# Designing a small helical binder for a halobacterial SWIM-type domain protein

The surface this binder covers, on a SWIM-type domain-containing protein from Halobacteria, is a hydrophobic patch with a charged rim. A valine, a phenylalanine and a tryptophan sit on helices, with basic and acidic side chains around them.

The target sequence: MPSVTPLDFAAKRDSESASWTRADPEAALIERLSWDTWLVTLPDSDDVHEVSLHRDHGALNGECKVRETGEQCPARKYRDADEPCAHLCTIRKALVFNDEADDGTTIEVFERDDVEVAAADAHIEDAMADGGVRQ

The starting design, a 73-residue minibinder: NSFRYYFHLLKKAQLHAMIKEARADPTPKNAERFKEQFSSLLREMIANGVDTSEVREIYQDALHMLKKRIAAQ

Structure prediction before any mutation:
Amino acid sequence: MPSVTPLDFAAKRDSESASWTRADPEAALIERLSWDTWLVTLPDSDDVHEVSLHRDHGALNGECKVRETGEQCPARKYRDADEPCAHLCTIRKALVFNDEADDGTTIEVFERDDVEVAAADAHIEDAMADGGVRQ
Amino acid sequence: NSFRYYFHLLKKAQLHAMIKEARADPTPKNAERFKEQFSSLLREMIANGVDTSEVREIYQDALHMLKKRIAAQ
């Protein structure tokens, strides 16, 4: 399978891009769907986006889709594959600060292989799926 | 391998605690303290043969946001 282009958050940060500056995990609503997926609603929009972010052999892989339609986030549709949108940048900032999703879980990015190993050996909600995160 | 995995998790948790502390009182003095703490964390990881790429990425984002908060005051 071809590899996914890693997301370049540093470029968006260093250029002070709108994607980075609009990203505000304290003001956004972040709801957890799974170990690598959240619903993100930015404070200036009613649109809900389904955002995924995980590592695959160290590379940060992610997607952002409009929840209602399933279509790719407009901010990514006409950009290079390595350019995160504000929704992805919101999750990136949240993980740096160990912010919590709506269910109290810490927002964290996991290596996909580690989660798959944990699922094979134990239930996905065990310590490996938590990534050692406690509240 | 198991040791390196859990050591990395421990150091990442330590980094996040350092970030929380710096975020709570964003001053130039505390930014310098944060940098010194991170240097020490890196030396420990290197001494134990543990990959540092993820903690370096988190650190750079955290430092950038800390500097922005300091400048906004």
């Amino acid at each position: 399978m071809p590899s996914v282009t890693p997301l370049d958050f540093a470029a968006k940060r260093d250029s002070e891009s709108a994607s980075w500056t609009r990203a505000d995990p304290e003001a956004a609503l972040i709801e957890r769907l799974s170990w690598d997926t959240w619903l993100v609603t930015l404070p200036d929009s009613d649109d809900v986006h389904e955002v995924s972010l995980h590592r695959d052999h160290g590379a940060l892989n992610g997607e952002c889709k409009v929840r209602e339609t399933g279509e790719q986030c407009p901010a990514r549709k006409y950009r290079d594959a390595d350019e995160p949108c504000a929704h992805l940048c919101t999750i990136r900032k949240a993980l740096v600060f160990n912010d919590e999703a709506d269910d109290g879980t810490t927002i964290e990015v996991f290596e996909r292989d580690d989660v798959e190993v944990a699922a094979a050996d134990a239930h996905i909600e065990d310590a490996m799926a938590d990534g050692g995160v406690r509240q | 391998n198991s040791f390196r995995y859990y050591f990395h998790l421990l150091k990442k948790a330590q980094l996040h605690a350092m970030i929380k502390e710096a975020r709570a009182d964003p001053t130039p003095k505390n930014a310098e303290r944060f940098k010194e703490q991170f240097s020490s964390l890196l030396r420990e990881m290197i001494a134990n043969g543990v990959d540092t790429s993820e903690v370096r990425e988190i650190y750079q984002d955290a430092l950038h946001m800390l500097k922005k908060r300091i400048a906004a005051q």

The binder meets this surface with its first and third helices. From helix 1, H16, I19 and R23 lie along target V96, F97 and N98. From helix 3, I58 and M65 cover hydrophobic ground, while E54, E57 and D61 pair with target arginines. All structures and outcomes here are model predictions, untested by experiment. Each step makes its changes to the current lead, the best binder design up to that point.

Step 1. Following H16S and R23V, the complex is predicted to be far less stable. In the starting design, H16 hydrogen-bonds to target N98 and the backbone of V96, while R23 rests on target F97 and forms salt bridges with E26 and D99. The variant cannot be placed reliably. Shorter, uncharged side chains probably give up much of helix 1's hold, and both changes are dropped.

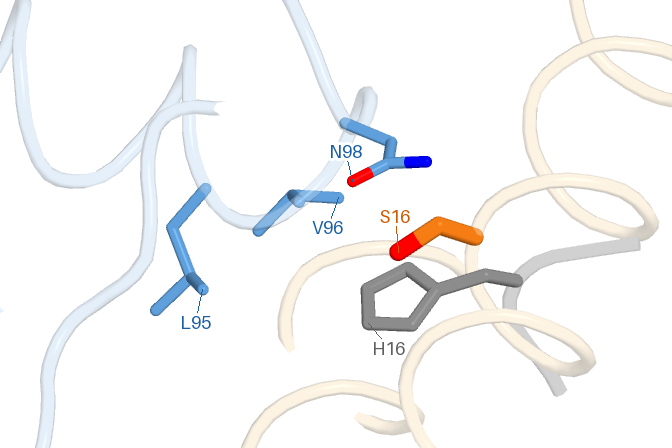
H16S beside target L95, V96 and N98, with the old side chain in gray, the new one in orange and target residues in blue. The close-ups each come from a single predicted structure, whose polar contacts are dashed; the text follows the consensus of the predictions, so the two can differ.

Step 2. E54M with H64Y weakens predicted affinity for the target. Both positions are on helix 3, where E54 forms a salt bridge with target R55 and H64 leans on target R13. Methionine cannot supply that charge pairing, a plausible cost, but with no dependable model of the new complex, tyrosine's part is unknown. The starting design stays.

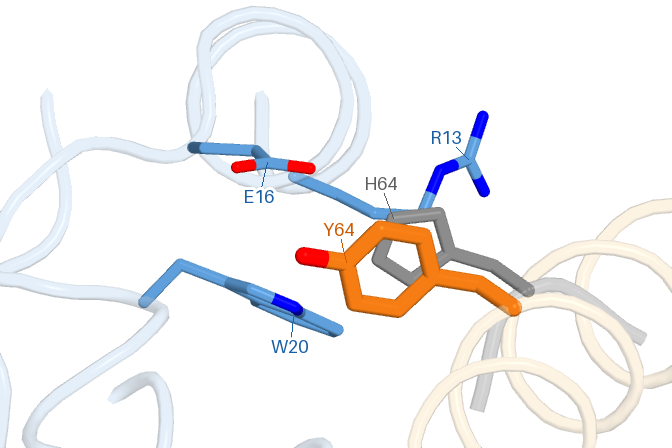
H64Y with target R13, E16 and W20.

Step 3. With I19Y and E57R in place, the binder is expected to bind far worse. I19 normally sits against target F97, and E57 pairs with target R55 and makes a backbone hydrogen bond with R92. The new contacts are uncertain. Arginine may be repelled by those target arginines, and tyrosine may crowd the hydrophobic contact. Neither is kept.

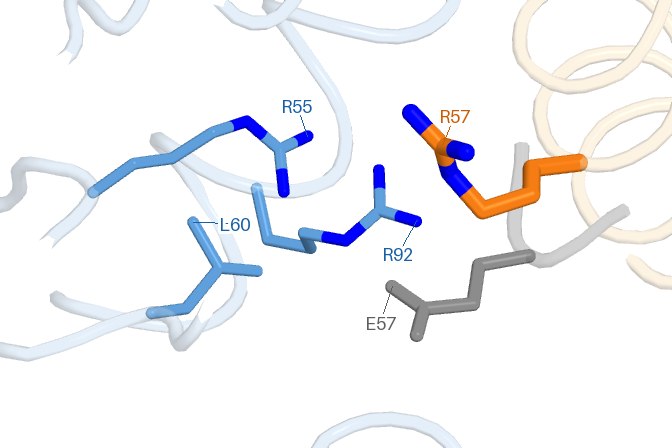
E57R with target R55, L60 and R92.

Step 4. Versus the current lead, K12R is predicted to bind about equally well. On helix 1, K12 only grazes target V109. Arginine hydrogen-bonds to that residue's backbone and forms a salt bridge with target E108, while binder H16 gains a hydrogen bond to the backbone of target L95. These additions bring no clear benefit, perhaps because polar contacts must compete with water, so K12 stays.

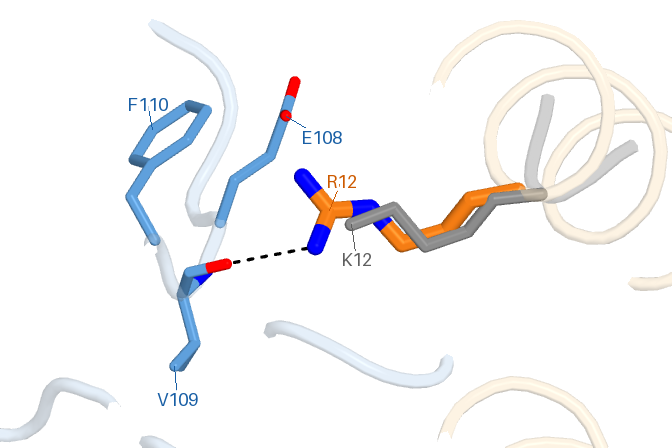
K12R with target E108, V109 and F110.

Step 5. Following Y5R and M65I, the modelled complex is more stable. On helix 1, Y5 hardly reaches target D114, whereas arginine forms a salt bridge with it. On helix 3, isoleucine retains methionine's contacts with target W20, K93 and F97 but loses V96. The new charge pair could explain the gain, as could a less flexible side chain on the patch. Both changes enter the current lead.

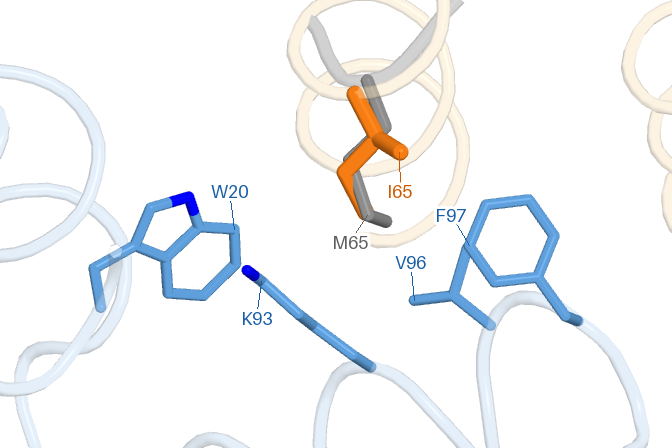
M65I with target W20, K93, V96 and F97.

Step 6. I65T sharply weakens predicted affinity. Isoleucine nestles among target W20, K93 and F97, and with threonine no convincing bound arrangement emerges. Threonine is similarly branched but smaller, and its hydroxyl probably makes a poor neighbor for two aromatic rings. Because this change comes alone, it shows how sensitive binder position 65 is. Isoleucine stays.

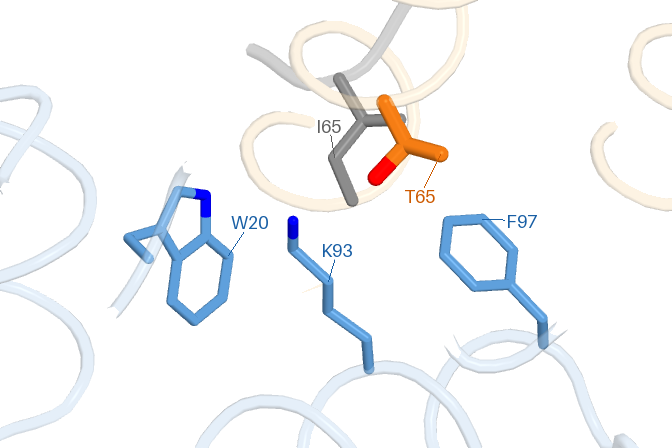
I65T with target W20, K93 and F97.

Step 7. With H16F and Q60K in place, the binder is expected to bind worse. Phenylalanine still lies against target V96 and N98 but cannot make histidine's hydrogen bond to the V96 backbone. Lysine, like glutamine, only brushes target R13, though it brings a like charge nearby. Either effect could outweigh a new hydrogen bond from binder H64 to target W20. The pair is set aside.

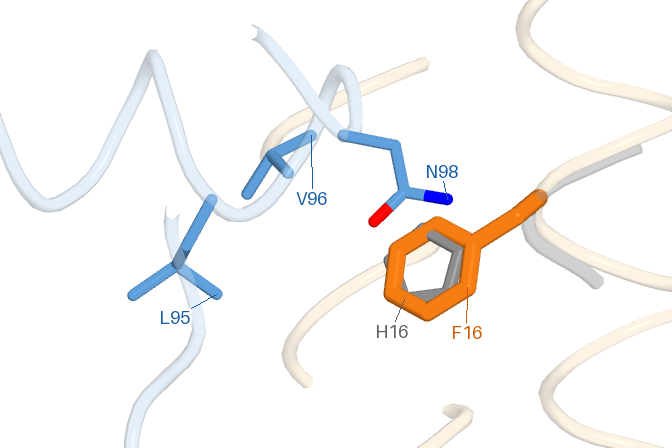
H16F with target L95, V96 and N98.

Step 8. Versus the current lead, E54R is predicted to bind worse. The new arginine still touches target R55, but a salt bridge has become two positive charges side by side. Binder E57 also loses its backbone hydrogen bond with target R92. Repulsion that unsettles this part of helix 3 is the likely explanation, and E54 is retained.

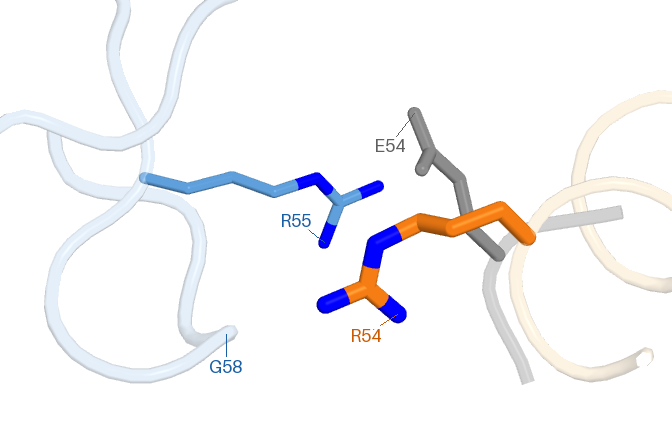
E54R with target R55 and G58.

Step 9. Following E54D and E57V, the computed complex is far less stable. Both original glutamates form salt bridges with target R55, and the variant has no trustworthy placement to compare. Aspartate keeps the charge with less reach, while valine removes it, so together they may leave that arginine poorly paired. The current lead is unchanged.

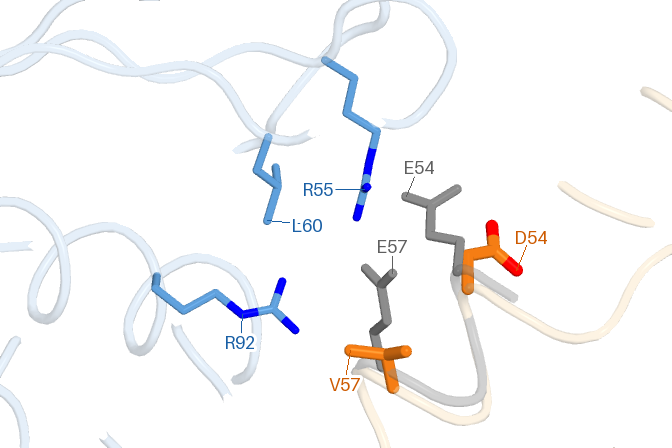
E57V and E54D with target R55, L60 and R92.

Step 10. Q60E improves predicted affinity for the target. This helix 3 position makes only glancing contact with target R13 before and after, so direct contacts do not explain the gain. Charges attract over a distance, however, and glutamate adds a negative one near a basic part of the rim with little change in shape. E60 joins the current lead.

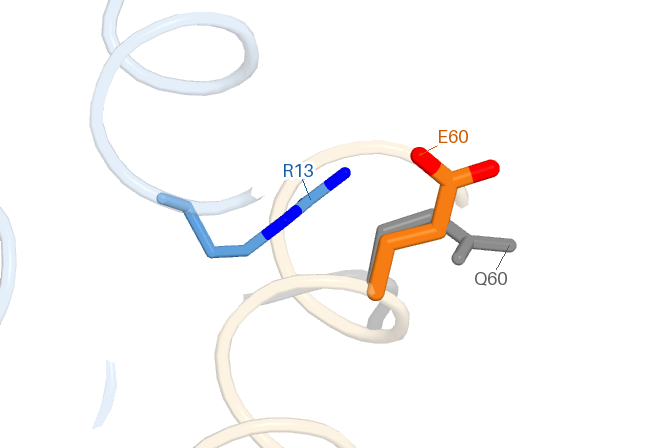
Q60E with target R13.

Step 11. With E60S and I65R in place, the binder is expected to bind far worse. Serine removes the negative charge near target R13, and arginine replaces the isoleucine that contacts target W20, K93 and F97. Where the variant sits is unclear, but a positive charge on a hydrophobic patch, next to a lysine, is probably costly. Both changes are discarded.

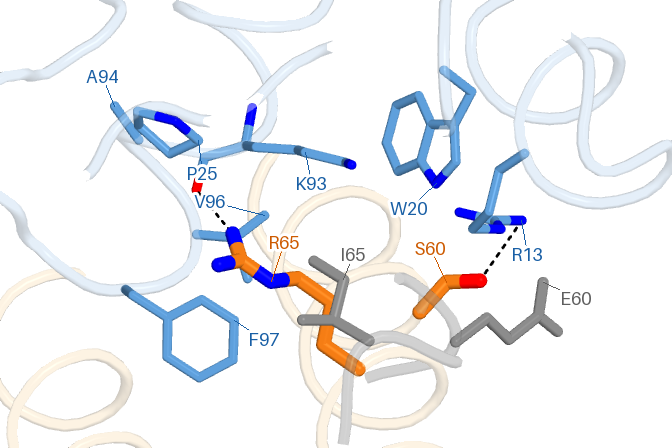
I65R and E60S with target residues including R13, W20, K93 and F97.

Step 12. Versus the current lead, the design with R23K and D61N is predicted to bind far worse. R23 bridges target E26 and D99, while D61 bridges target R13 and R92 and touches W20 and V96. No reliable complex results. The swaps look mild, but lysine lacks arginine's broad hydrogen-bonding head and asparagine lacks a charge, so each may struggle to hold both charged partners. Neither goes forward.

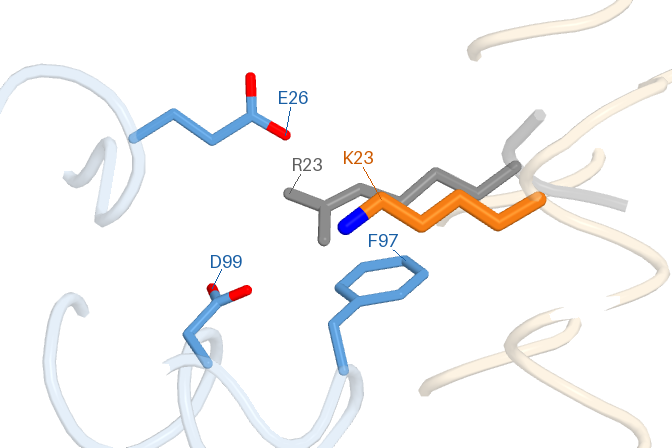
R23K with target E26, F97 and D99.

Step 13. Following H16S and H64K, the complex is predicted to be much less stable. In the current lead, H16 hydrogen-bonds to the backbone of target V96, and H64 rests on target R13 and hydrogen-bonds to target E16. The replacements' contacts cannot be read with confidence. Serine may be too short, and lysine may be repelled by R13. Both histidines stay.

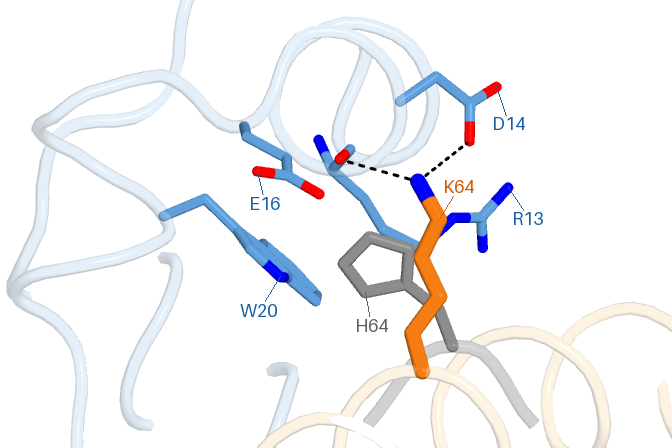
H64K with target R13, D14, E16 and W20.

Step 14. R5A with E54K greatly weakens predicted affinity. Alanine makes no lasting contact where R5 paired with target D114, and lysine merely skims target R55, the partner of E54. A salt bridge thus disappears from each binding helix. That plausibly accounts for the drop, though their shares cannot be separated, and the current lead stands.

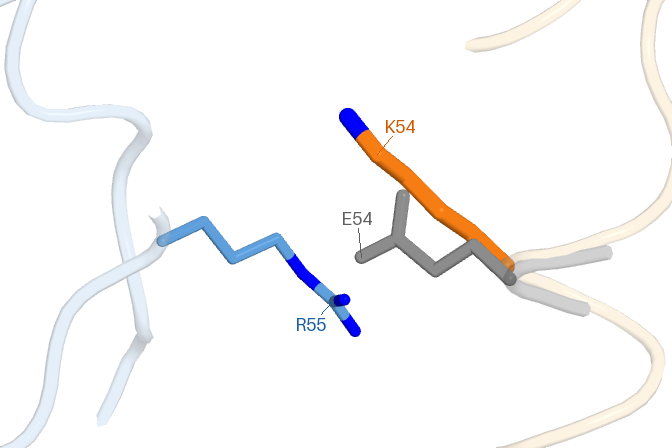
E54K with target R55.

Step 15. With R23Q and D61E in place, the binder is expected to bind far worse. Glutamine cannot reproduce R23's salt bridges to target E26 and D99. Glutamate preserves D61's charge, but its extra length may fit poorly between target R13 and R92. These remain inferences, since the bound geometry is unresolved. Neither change is kept.

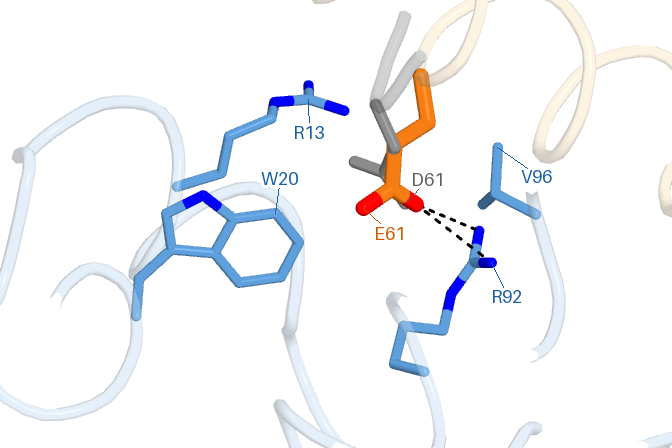
D61E with target R13, W20, R92 and V96.

Step 16. Versus the current lead, the design with H16Y and R23K is predicted to bind far worse. The original residues hold helix 1 against the target stretch from V96 to D99, and the variant finds no clear seat. Tyrosine probably cannot mimic histidine's hydrogen bond to the backbone, and lysine may span target E26 and D99 less well than arginine. Both are dropped.

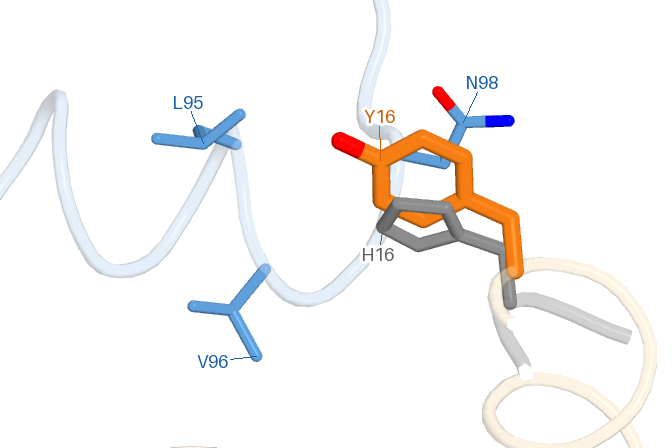
H16Y with target L95, V96 and N98.

Step 17. Following A17Q and A22F, the modelled complex is far more stable. Neither helix 1 position makes sustained contact with the target, before or after, but binder L66 on helix 3 now settles against target F97. The larger side chains may adjust or steady the binder's own helices, although the contacts do not establish how, or which change matters. Both enter the current lead.

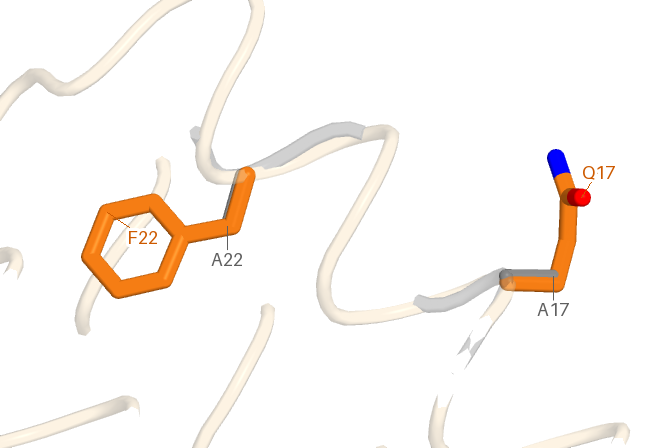
A17Q and A22F, with no target residue close enough to be drawn.

Step 18. S39A with I65M leaves predicted affinity about as it is. Position 39, on helix 2, has no consistent target contact in either form. Methionine keeps isoleucine's contacts with target W20, K93 and F97 and regains V96, while binder H64 picks up a hydrogen bond to target E16. The patch appears to accept either hydrophobic side chain, and the current lead keeps S39 and I65.

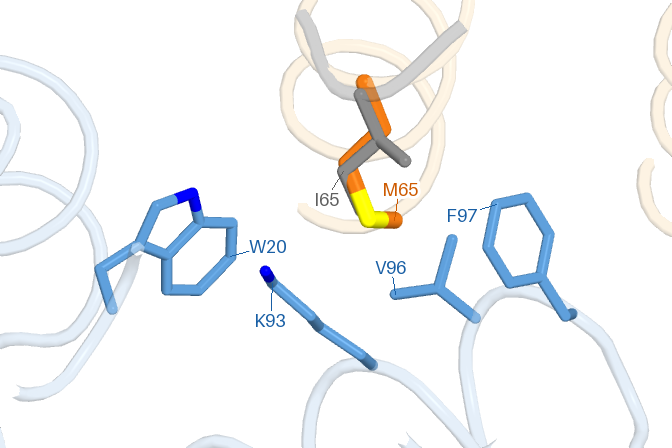
I65M with target W20, K93, V96 and F97.

The best design overall is the one from step 17: NSFRRYFHLLKKAQLHQMIKEFRADPTPKNAERFKEQFSSLLREMIANGVDTSEVREIYEDALHILKKRIAAQ

It carries Y5R, A17Q, A22F, Q60E and M65I. It is predicted to bind far better than the starting design, with a confidently modelled interface.

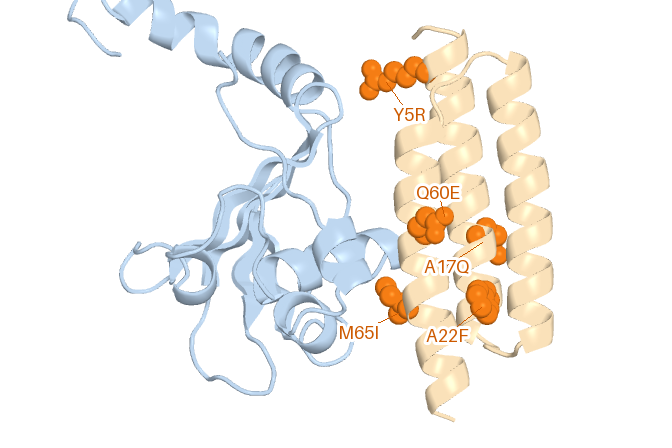
The whole final complex, with the target in pale blue, the binder in pale orange and side chains that differ from the start as orange spheres.

So what does this target want from a binder? At the center, the predictions favor hydrophobic cover: isoleucine or methionine at binder position 65 against target W20, K93 and F97. In the final model, binder I19 and L66 also cover target F97, and I58 covers V96. Histidine is favored at binder position 16, probably because it can both rest against target V96 and hydrogen-bond to its backbone.

Around the rim, the predictions favor complementary charges. Binder E54 and E57 face target R55, D61 pairs with target R13 and R92, and E60 adds an acid nearby. Binder R23 spans target E26 and D99, and R5 reaches target D114. Binder K68 and R69, never varied, pair with target E16 and E26. Away from the interface, Q17 and F22 are favored as a pair.

The clearest things to avoid are a small polar side chain at binder position 65 and a positive charge at 54, each predicted to hurt on its own. Replacing H16, R23, E57, D61 or H64 also looks risky, even with a close chemical relative at 23 or 61, though that evidence comes only from paired changes.